# Designing a minibinder for a universal stress protein

Our target is a universal stress protein from Negativicutes.

Target sequence: MTKNILVPVDGSKNSEDAIQKAIELAQACNAKLSFLYVANINQLAINACLTEAILESVTKAGDVILDRAMEAVPEGVEKEAFSETGSPAVVILDFLEEHDVDLVVMGSRGLGVMKGVLLGSVSQYVVEQAKCPVLVVK

Starting binder sequence: MEELLNRYRPYFIIEADDYYVDLEAPLEGGNYFTRIPASYSEAEIEKLLEEFRVIAAIIREILARNNQ

Computed backbone of the complex, before any changes:
Amino acid sequence: MTKNILVPVDGSKNSEDAIQKAIELAQACNAKLSFLYVANINQLAINACLTEAILESVTKAGDVILDRAMEAVPEGVEKEAFSETGSPAVVILDFLEEHDVDLVVMGSRGLGVMKGVLLGSVSQYVVEQAKCPVLVVK
Amino acid sequence: MEELLNRYRPYFIIEADDYYVDLEAPLEGGNYFTRIPASYSEAEIEKLLEEFRVIAAIIREILARNNQ
Repeated sequence: MTKNILVPVDGSKNSEDAIQKAIELAQACNAKLSFLYVANINQLAINACLTEAILESVTKAGDVILDRAMEAVPEGVEKEAFSETGSPAVVILDFLEEHDVDLVVMGSRGLGVMKGVLLGSVSQYVVEQAKCPVLVVK
Repeated sequence: MEELLNRYRPYFIIEADDYYVDLEAPLEGGNYFTRIPASYSEAEIEKLLEEFRVIAAIIREILARNNQ
């Protein structure tokens, strides 16, 4: 049933909490974990030209985030790390089209009320557009 | 269709219109969301409702665990 769990990661506490719950689910379901970091260059380019130094810095930060997520996964759980550049919501949805993802597990900001009220913009967009279930971890 | 959806209201908050059947399971520690096109047949919607109920039950069990 659940065979591939997508876990978007950004290094925040919400993201770290989502990773831990996704690991528990993967063990319970014998599912693969797919970690996805998105370098959000749209946010970086709002007020300035994107430079190679800035892009390199963001890419290196993503590598650290992905390494931590991969290291947290216990032996016997299949795992893979992906790094992309772009708008996080768009990249996540493109990933869902390109891969057989059965569940998205992601963090949220201000979660605590009914659907759509206190989700961050990325999680809100994913919940509204994904064709598979989404677990938003608080 | 309404009789079918009522069988699943103990498990989900359900909002349905001409376009979608939206399912939400508020859980301790998180919320589970999914969306089914209303254009699917009742048989396909029922199959998905049961599949999502089982997945949500597993998630509820995991989130309810003491995680100290």

Every structure and outcome here is computed rather than measured, so real binding may differ.

## The binder's second helix

We begin by changing binder Ile62 to Met, and predicted affinity falls. The isoleucine sits on the second helix and rests against the target's helical residues Glu24 and Leu25. With methionine, the binder cannot be placed reliably. Both side chains are hydrophobic, so perhaps this patch prefers a compact, branched shape to a long, flexible one.

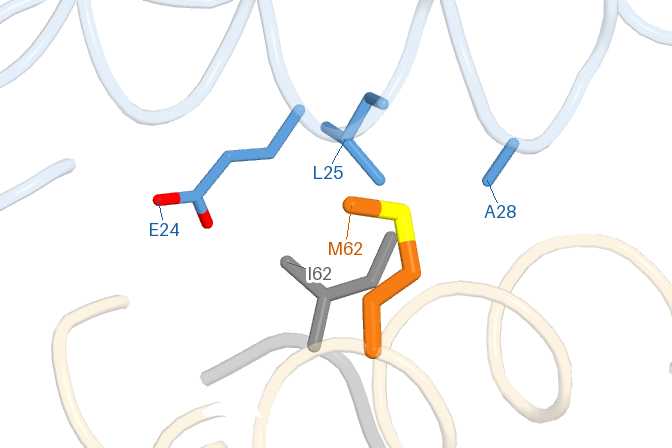
Ile62 to Met, with the old side chain in gray, the new one in orange, and target Glu24, Leu25 and Ala28 in blue. The close-ups each come from a single predicted structure, whose polar contacts are dashed; the description keeps to bonds found in a majority of the models.

Trial 2 pairs Ile59 to Met with Asn67 to Tyr on the same helix, and the variant ranks lower. Binder Ile59 lies against target Leu25 and Leu135, bridging a helix and a strand, while Asn67 only grazes target Lys21. The variant's placement is uncertain. We might suspect disturbed hydrophobic packing at position 59, but we cannot separate the mutations.

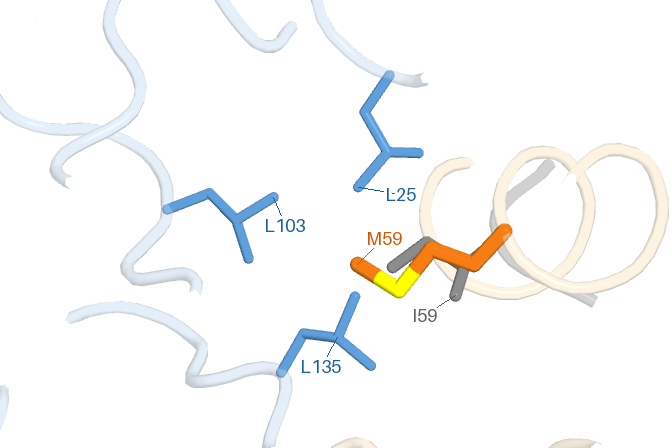
Ile59 to Met, beside target Leu25, Leu103 and Leu135.

In trial 3, Asp22 to Glu and Ile62 to Trp are together predicted to impair binding. Asp22, on the binder's second strand, only brushes target Lys115, whereas Ile62 sits against the target helix. No dependable complex emerges. Tryptophan may be too bulky, which would fit the shape preference we inferred from methionine.

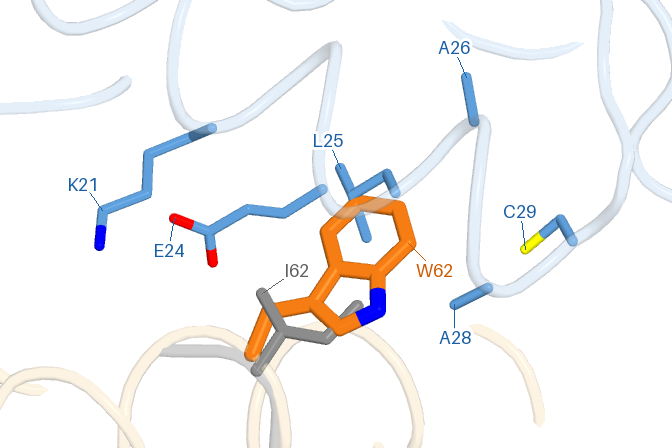
Ile62 to Trp, overlaid on the earlier design's pose near target Lys21, Glu24, Leu25, Ala28 and Cys29.

## The binder's strands and their surroundings

Trial 4 combines Asp22 to Glu with Ile13 to Val, and predicted affinity hardly moves. Position 13, on the binder's first strand, has no consistent target contact with either side chain, and Glu22 gives up the faint touch on target Lys115. This tolerance points toward tryptophan as the trouble in trial 3. The starting design remains the current lead.

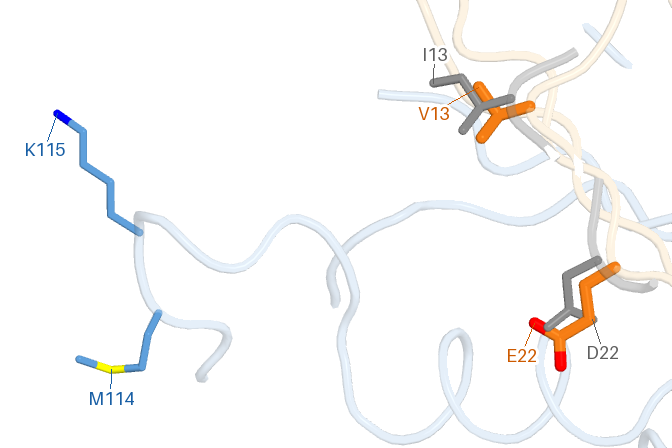
Asp22 to Glu and Ile13 to Val, shown with target Met114 and Lys115.

Now take Thr34 to His, in trial 5. It is predicted to improve binding greatly. Threonine, on the binder's third strand, simply leans on target Pro133. Histidine lies against both Cys132 and Pro133 in that target loop and hydrogen bonds to the backbone of Lys131. Its ring offers a flat surface along with polar nitrogens, a plausible reason for the gain. Elsewhere, binder Tyr32 picks up target Leu135, and binder Phe52 lets go of Pro133. We carry His34 forward in the current lead.

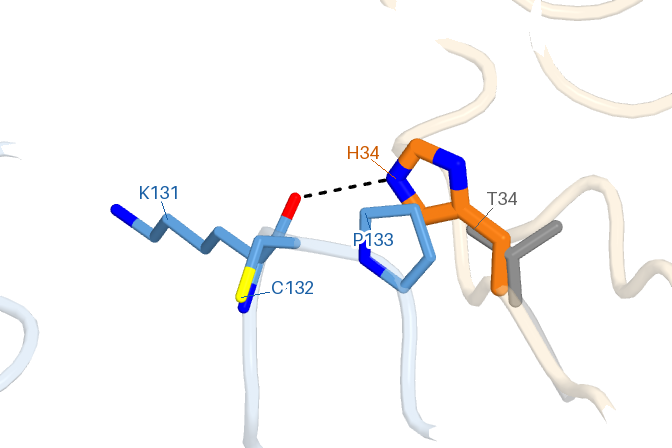
Thr34 to His, beside target Lys131, Cys132 and Pro133.

Trial 6 changes His34 to Gln and Glu51 to Leu, and predicted affinity falls sharply. Glu51, on the binder's second helix, scarcely reaches target Met1, while His34 holds the target loop. The variant has no trustworthy docked position. Glutamine can hydrogen bond but has no ring, which may matter, though Leu51 could also contribute.

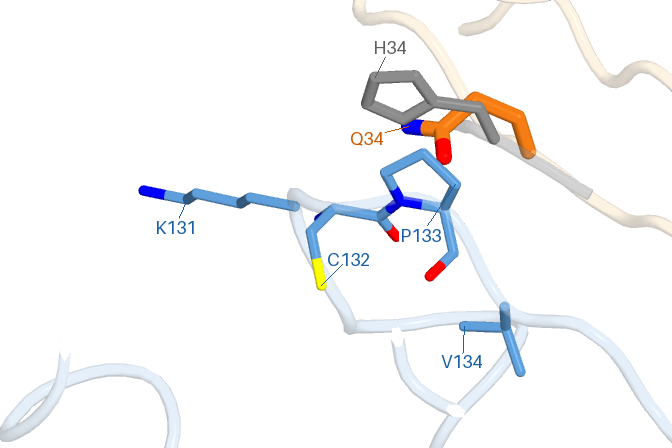
His34 to Gln, with target Lys131, Cys132, Pro133 and Val134.

Asn31 to Gln and Tyr32 to Leu, in trial 7, are predicted to be tolerated, with no real gain. Binder residue 31 keeps its hydrogen bond to target Val136, understandably, since that bond runs from backbone to backbone. Binder Tyr32 covers target Leu103, Pro133 and Leu135, and the smaller leucine retains only Leu135. We keep neither mutation.

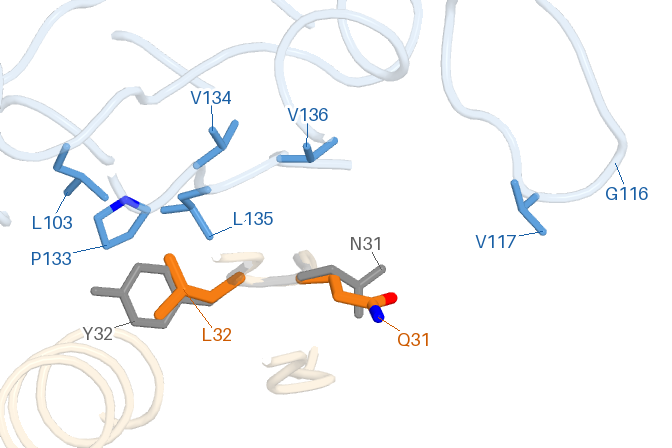
Asn31 to Gln and Tyr32 to Leu, near target Leu103, Pro133, Leu135 and Val136.

Trial 8 brings Arg35 to Val together with Glu51 to Asp, and the design ranks far lower. Arg35, on the binder's third strand, only skims target Val127, Glu128 and Ala130, and Glu51 is just as marginal at target Met1. Yet the prediction no longer settles on a complex. Such light contacts do not explain so large a loss.

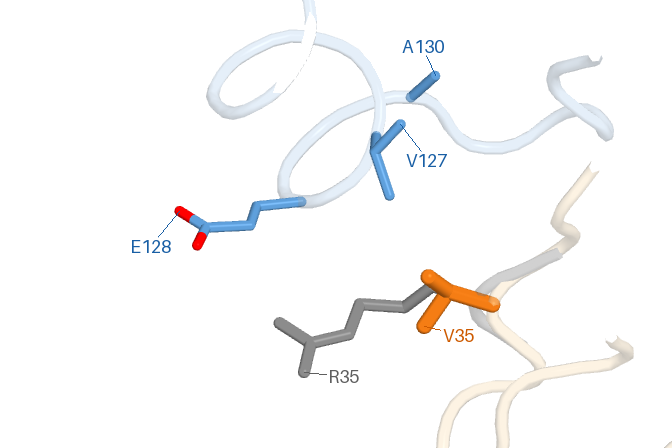
Arg35 to Val, overlaid on the earlier design's pose beside target Val127, Glu128 and Ala130.

In trial 9 we change the binder's own Glu24 to Arg, and the ranking is about the same. In the current lead this second-strand glutamate has no lasting contact with the target. The longer arginine reaches target Val117, but an added contact need not bring an advantage, and we stay with glutamate.

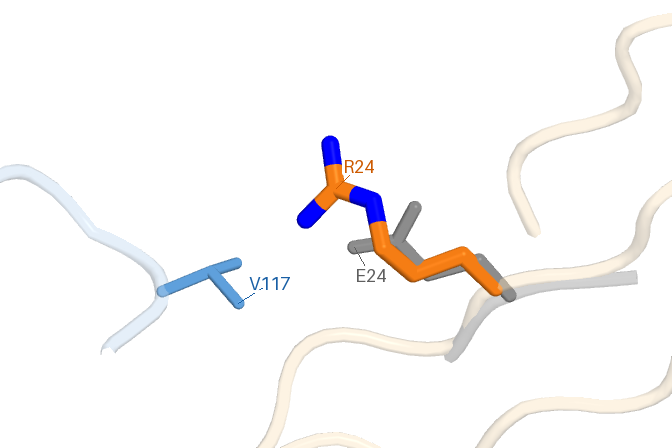
Binder Glu24 to Arg, beside target Val117.

## The third strand and the loop before it

Trial 10, Gly29 to His, is predicted to be severely damaging. This binder loop glycine makes a main-chain hydrogen bond with the backbone of target Lys138. With histidine, the binder's position becomes doubtful. Glycine fits tight spaces and adopts backbone angles that other residues find costly, and either property could be needed here.

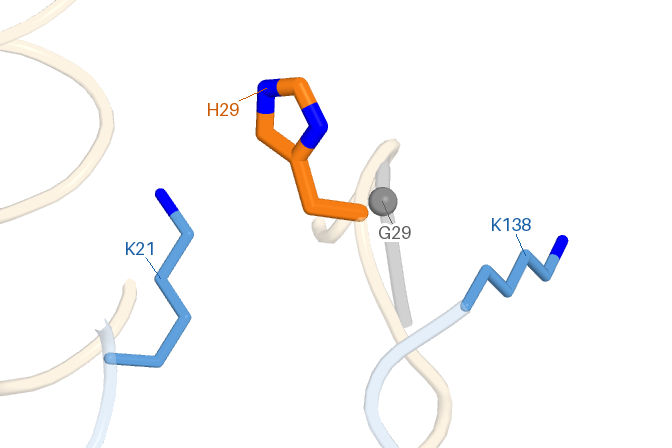
Gly29 to His, with target Lys21 and Lys138.

Trial 11 is Tyr32 to Leu alone, and predicted affinity holds steady. Once more, leucine keeps target Leu135 and loses Leu103 and Pro133. We can infer that the aromatic ring and its hydroxyl are dispensable, and that a smaller hydrophobic side chain serves about as well. The current lead is unchanged.

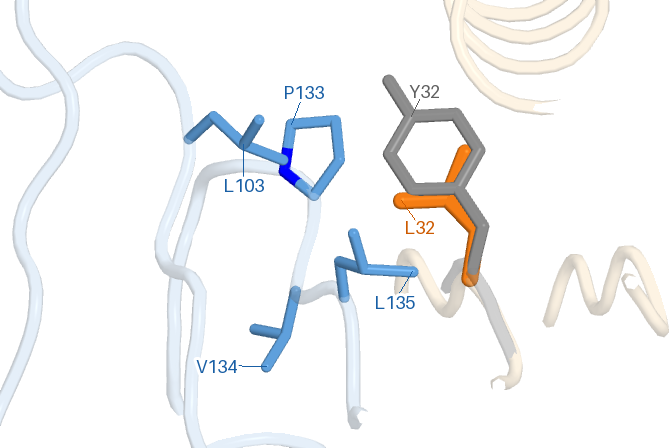
Tyr32 to Leu, beside target Leu103, Pro133, Val134 and Leu135.

With Tyr32 to Leu and Glu44 to Thr, trial 12 ranks level with the current lead. This time Leu32 touches target Pro133 as well as Leu135, and binder Phe52 returns to Pro133. Position 44, on the binder's second helix, makes no regular target contact before or after. The mutations are not carried forward.

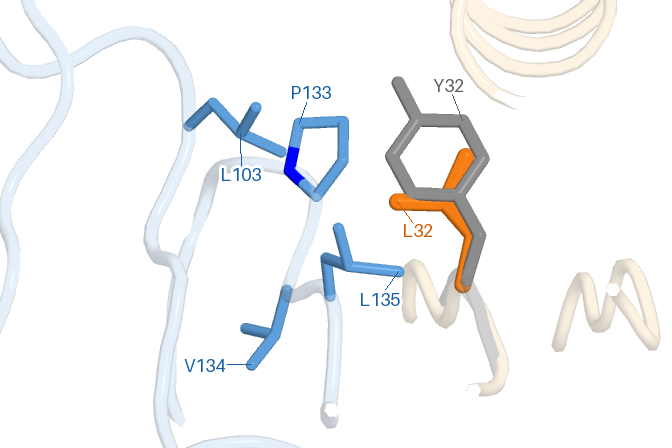
Tyr32 to Leu in this variant, with target Leu103, Pro133, Val134 and Leu135.

## Across the helix and strand contacts

Trial 13 changes Ile58 to Tyr, which is predicted to impair binding strongly. The isoleucine, on the binder's second helix, is only lightly in touch with target Leu25, Ala28 and Cys29. Tyrosine presses against Cys29 and hydrogen bonds to the backbone of Ala28, and binder Asn66 gains contact with target Glu24. But look at the neighbors: binder Ile59 loses target Leu135, and binder Ile62 loses target Glu24. The large ring may shift the helix, winning local contacts at the expense of more valuable packing.

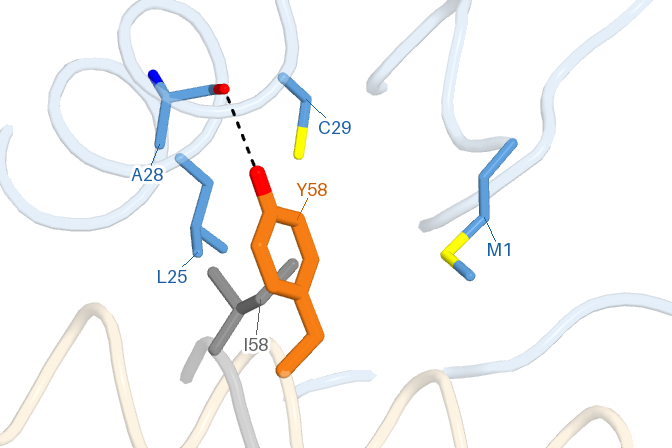
Ile58 to Tyr, among target Met1, Leu25, Ala28 and Cys29.

Trial 14 pairs Tyr32 to Leu with Leu63 to Glu, and predicted affinity rises. Leu32 again keeps only target Leu135. On the binder's second helix, Leu63 rests against target Lys21, whereas Glu63 hardly reaches it. Binder Phe52 regains target Pro133, though it does so in trial 12 without benefit.

Since Leu32 alone is neutral, the comparison points to Glu63, at least in this pairing. A negative charge may suit the neighborhood of a lysine, but we see no salt bridge, so the contacts leave the reason open. Both mutations join His34 in the current lead.

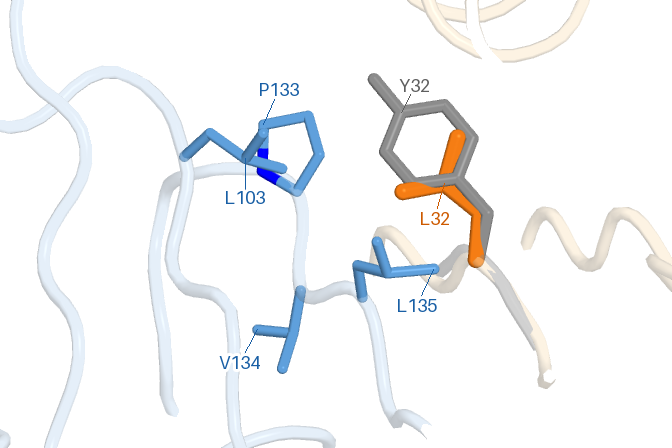
Tyr32 to Leu, shown against target Leu103, Pro133, Val134 and Leu135.

In trial 15, Glu28 to Ile and Asn66 to Asp are predicted to be highly damaging. Binder Glu28, in the loop, makes glancing contact with target Lys138, and binder Asn66, on the helix, hydrogen bonds to target Glu24. The variant yields no convincing arrangement of the chains. Aspartate may repel that glutamate, and isoleucine removes a negative charge near a lysine, so either could be responsible.

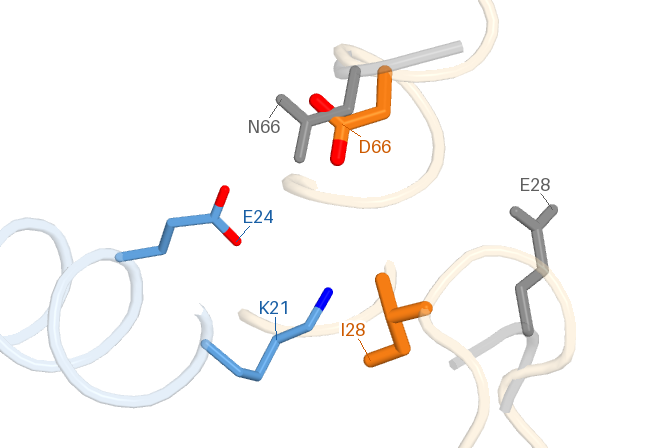
Glu28 to Ile and Asn66 to Asp, overlaid on the earlier design's pose with target Lys21 and Glu24.

Phe33 to Leu and Phe52 to Glu come together in trial 16, and predicted affinity falls steeply. Binder Phe33 lies against target Val127 and Val136 while its backbone pairs with Val134, and binder Phe52 covers target Pro133. Without these rings, the docking is unreliable. Leucine may underfill the hydrophobic patch, and glutamate may be a poor partner for proline, but we cannot divide the blame.

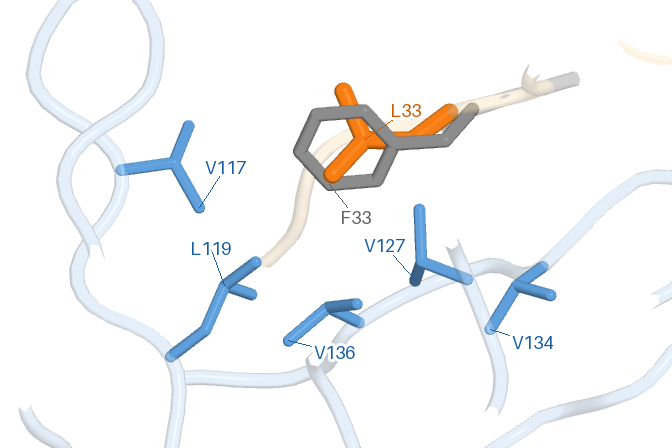
Phe33 to Leu, among target Val117, Leu119, Val127, Val134 and Val136.

Trial 17 changes Gly30 to Asp, and the variant ranks much lower. This glycine, on the binder's third strand, just skirts target Val136, Val137 and Lys138. We have no credible structure of the mutant complex to inspect. Because binder residues 29 and 31 both bond to the target backbone, a charged side chain between them may crowd the pairing.

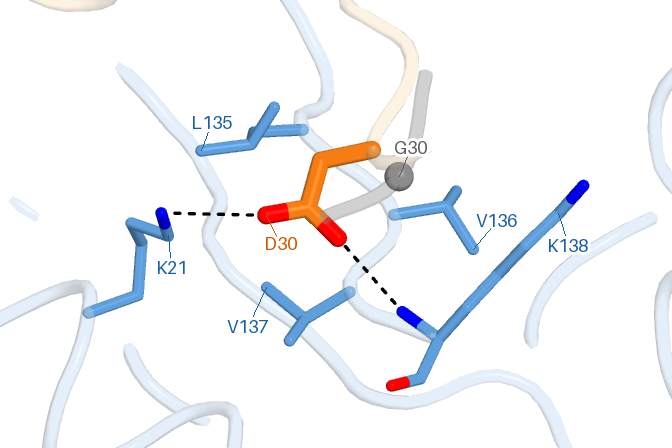
Gly30 to Asp, near target Lys21, Leu135, Val136, Val137 and Lys138.

## The whole interface

The best design overall comes from trial 14 and carries Tyr32 to Leu, Thr34 to His and Leu63 to Glu. It ranks far higher than the start, and its interface is predicted with confidence.

Final binder sequence: MEELLNRYRPYFIIEADDYYVDLEAPLEGGNLFHRIPASYSEAEIEKLLEEFRVIAAIIREIEARNNQ

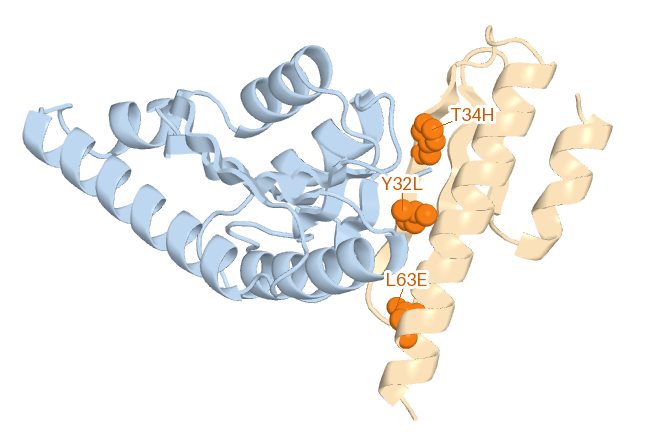
The final complex, with the target in pale blue, the binder in pale orange, and the side chains that differ from the start as orange spheres.

So what does this target want? The predictions favor a binder that pairs with its strand, backbone to backbone, joining binder Gly29, Asn31 and Phe33 to target Lys138, Val136 and Val134. They favor glycine at binder positions 29 and 30, and histidine at 34, the clearest single gain, against the target loop from Lys131 to Pro133. Binder position 31 accepts asparagine or glutamine, and 32 accepts tyrosine or leucine over target Leu135. The binder's Phe33 and Phe52 look worth keeping, although they are only tested together.

Along the binder's helix, the predictions favor compact, branched isoleucines at 58, 59 and 62, facing target Glu24, Leu25, Cys29 and Leu135. They also favor glutamate at 63, near target Lys21, and more tentatively a neutral hydrogen bonding side chain at 66, opposite target Glu24.

They argue against large aromatic rings at binder positions 58 and 62, methionine at 62, and replacing either glycine at the strand's entrance. They also urge caution with lightly contacting residues such as binder Arg35 and Glu51, and with any new contact that costs the packing around it.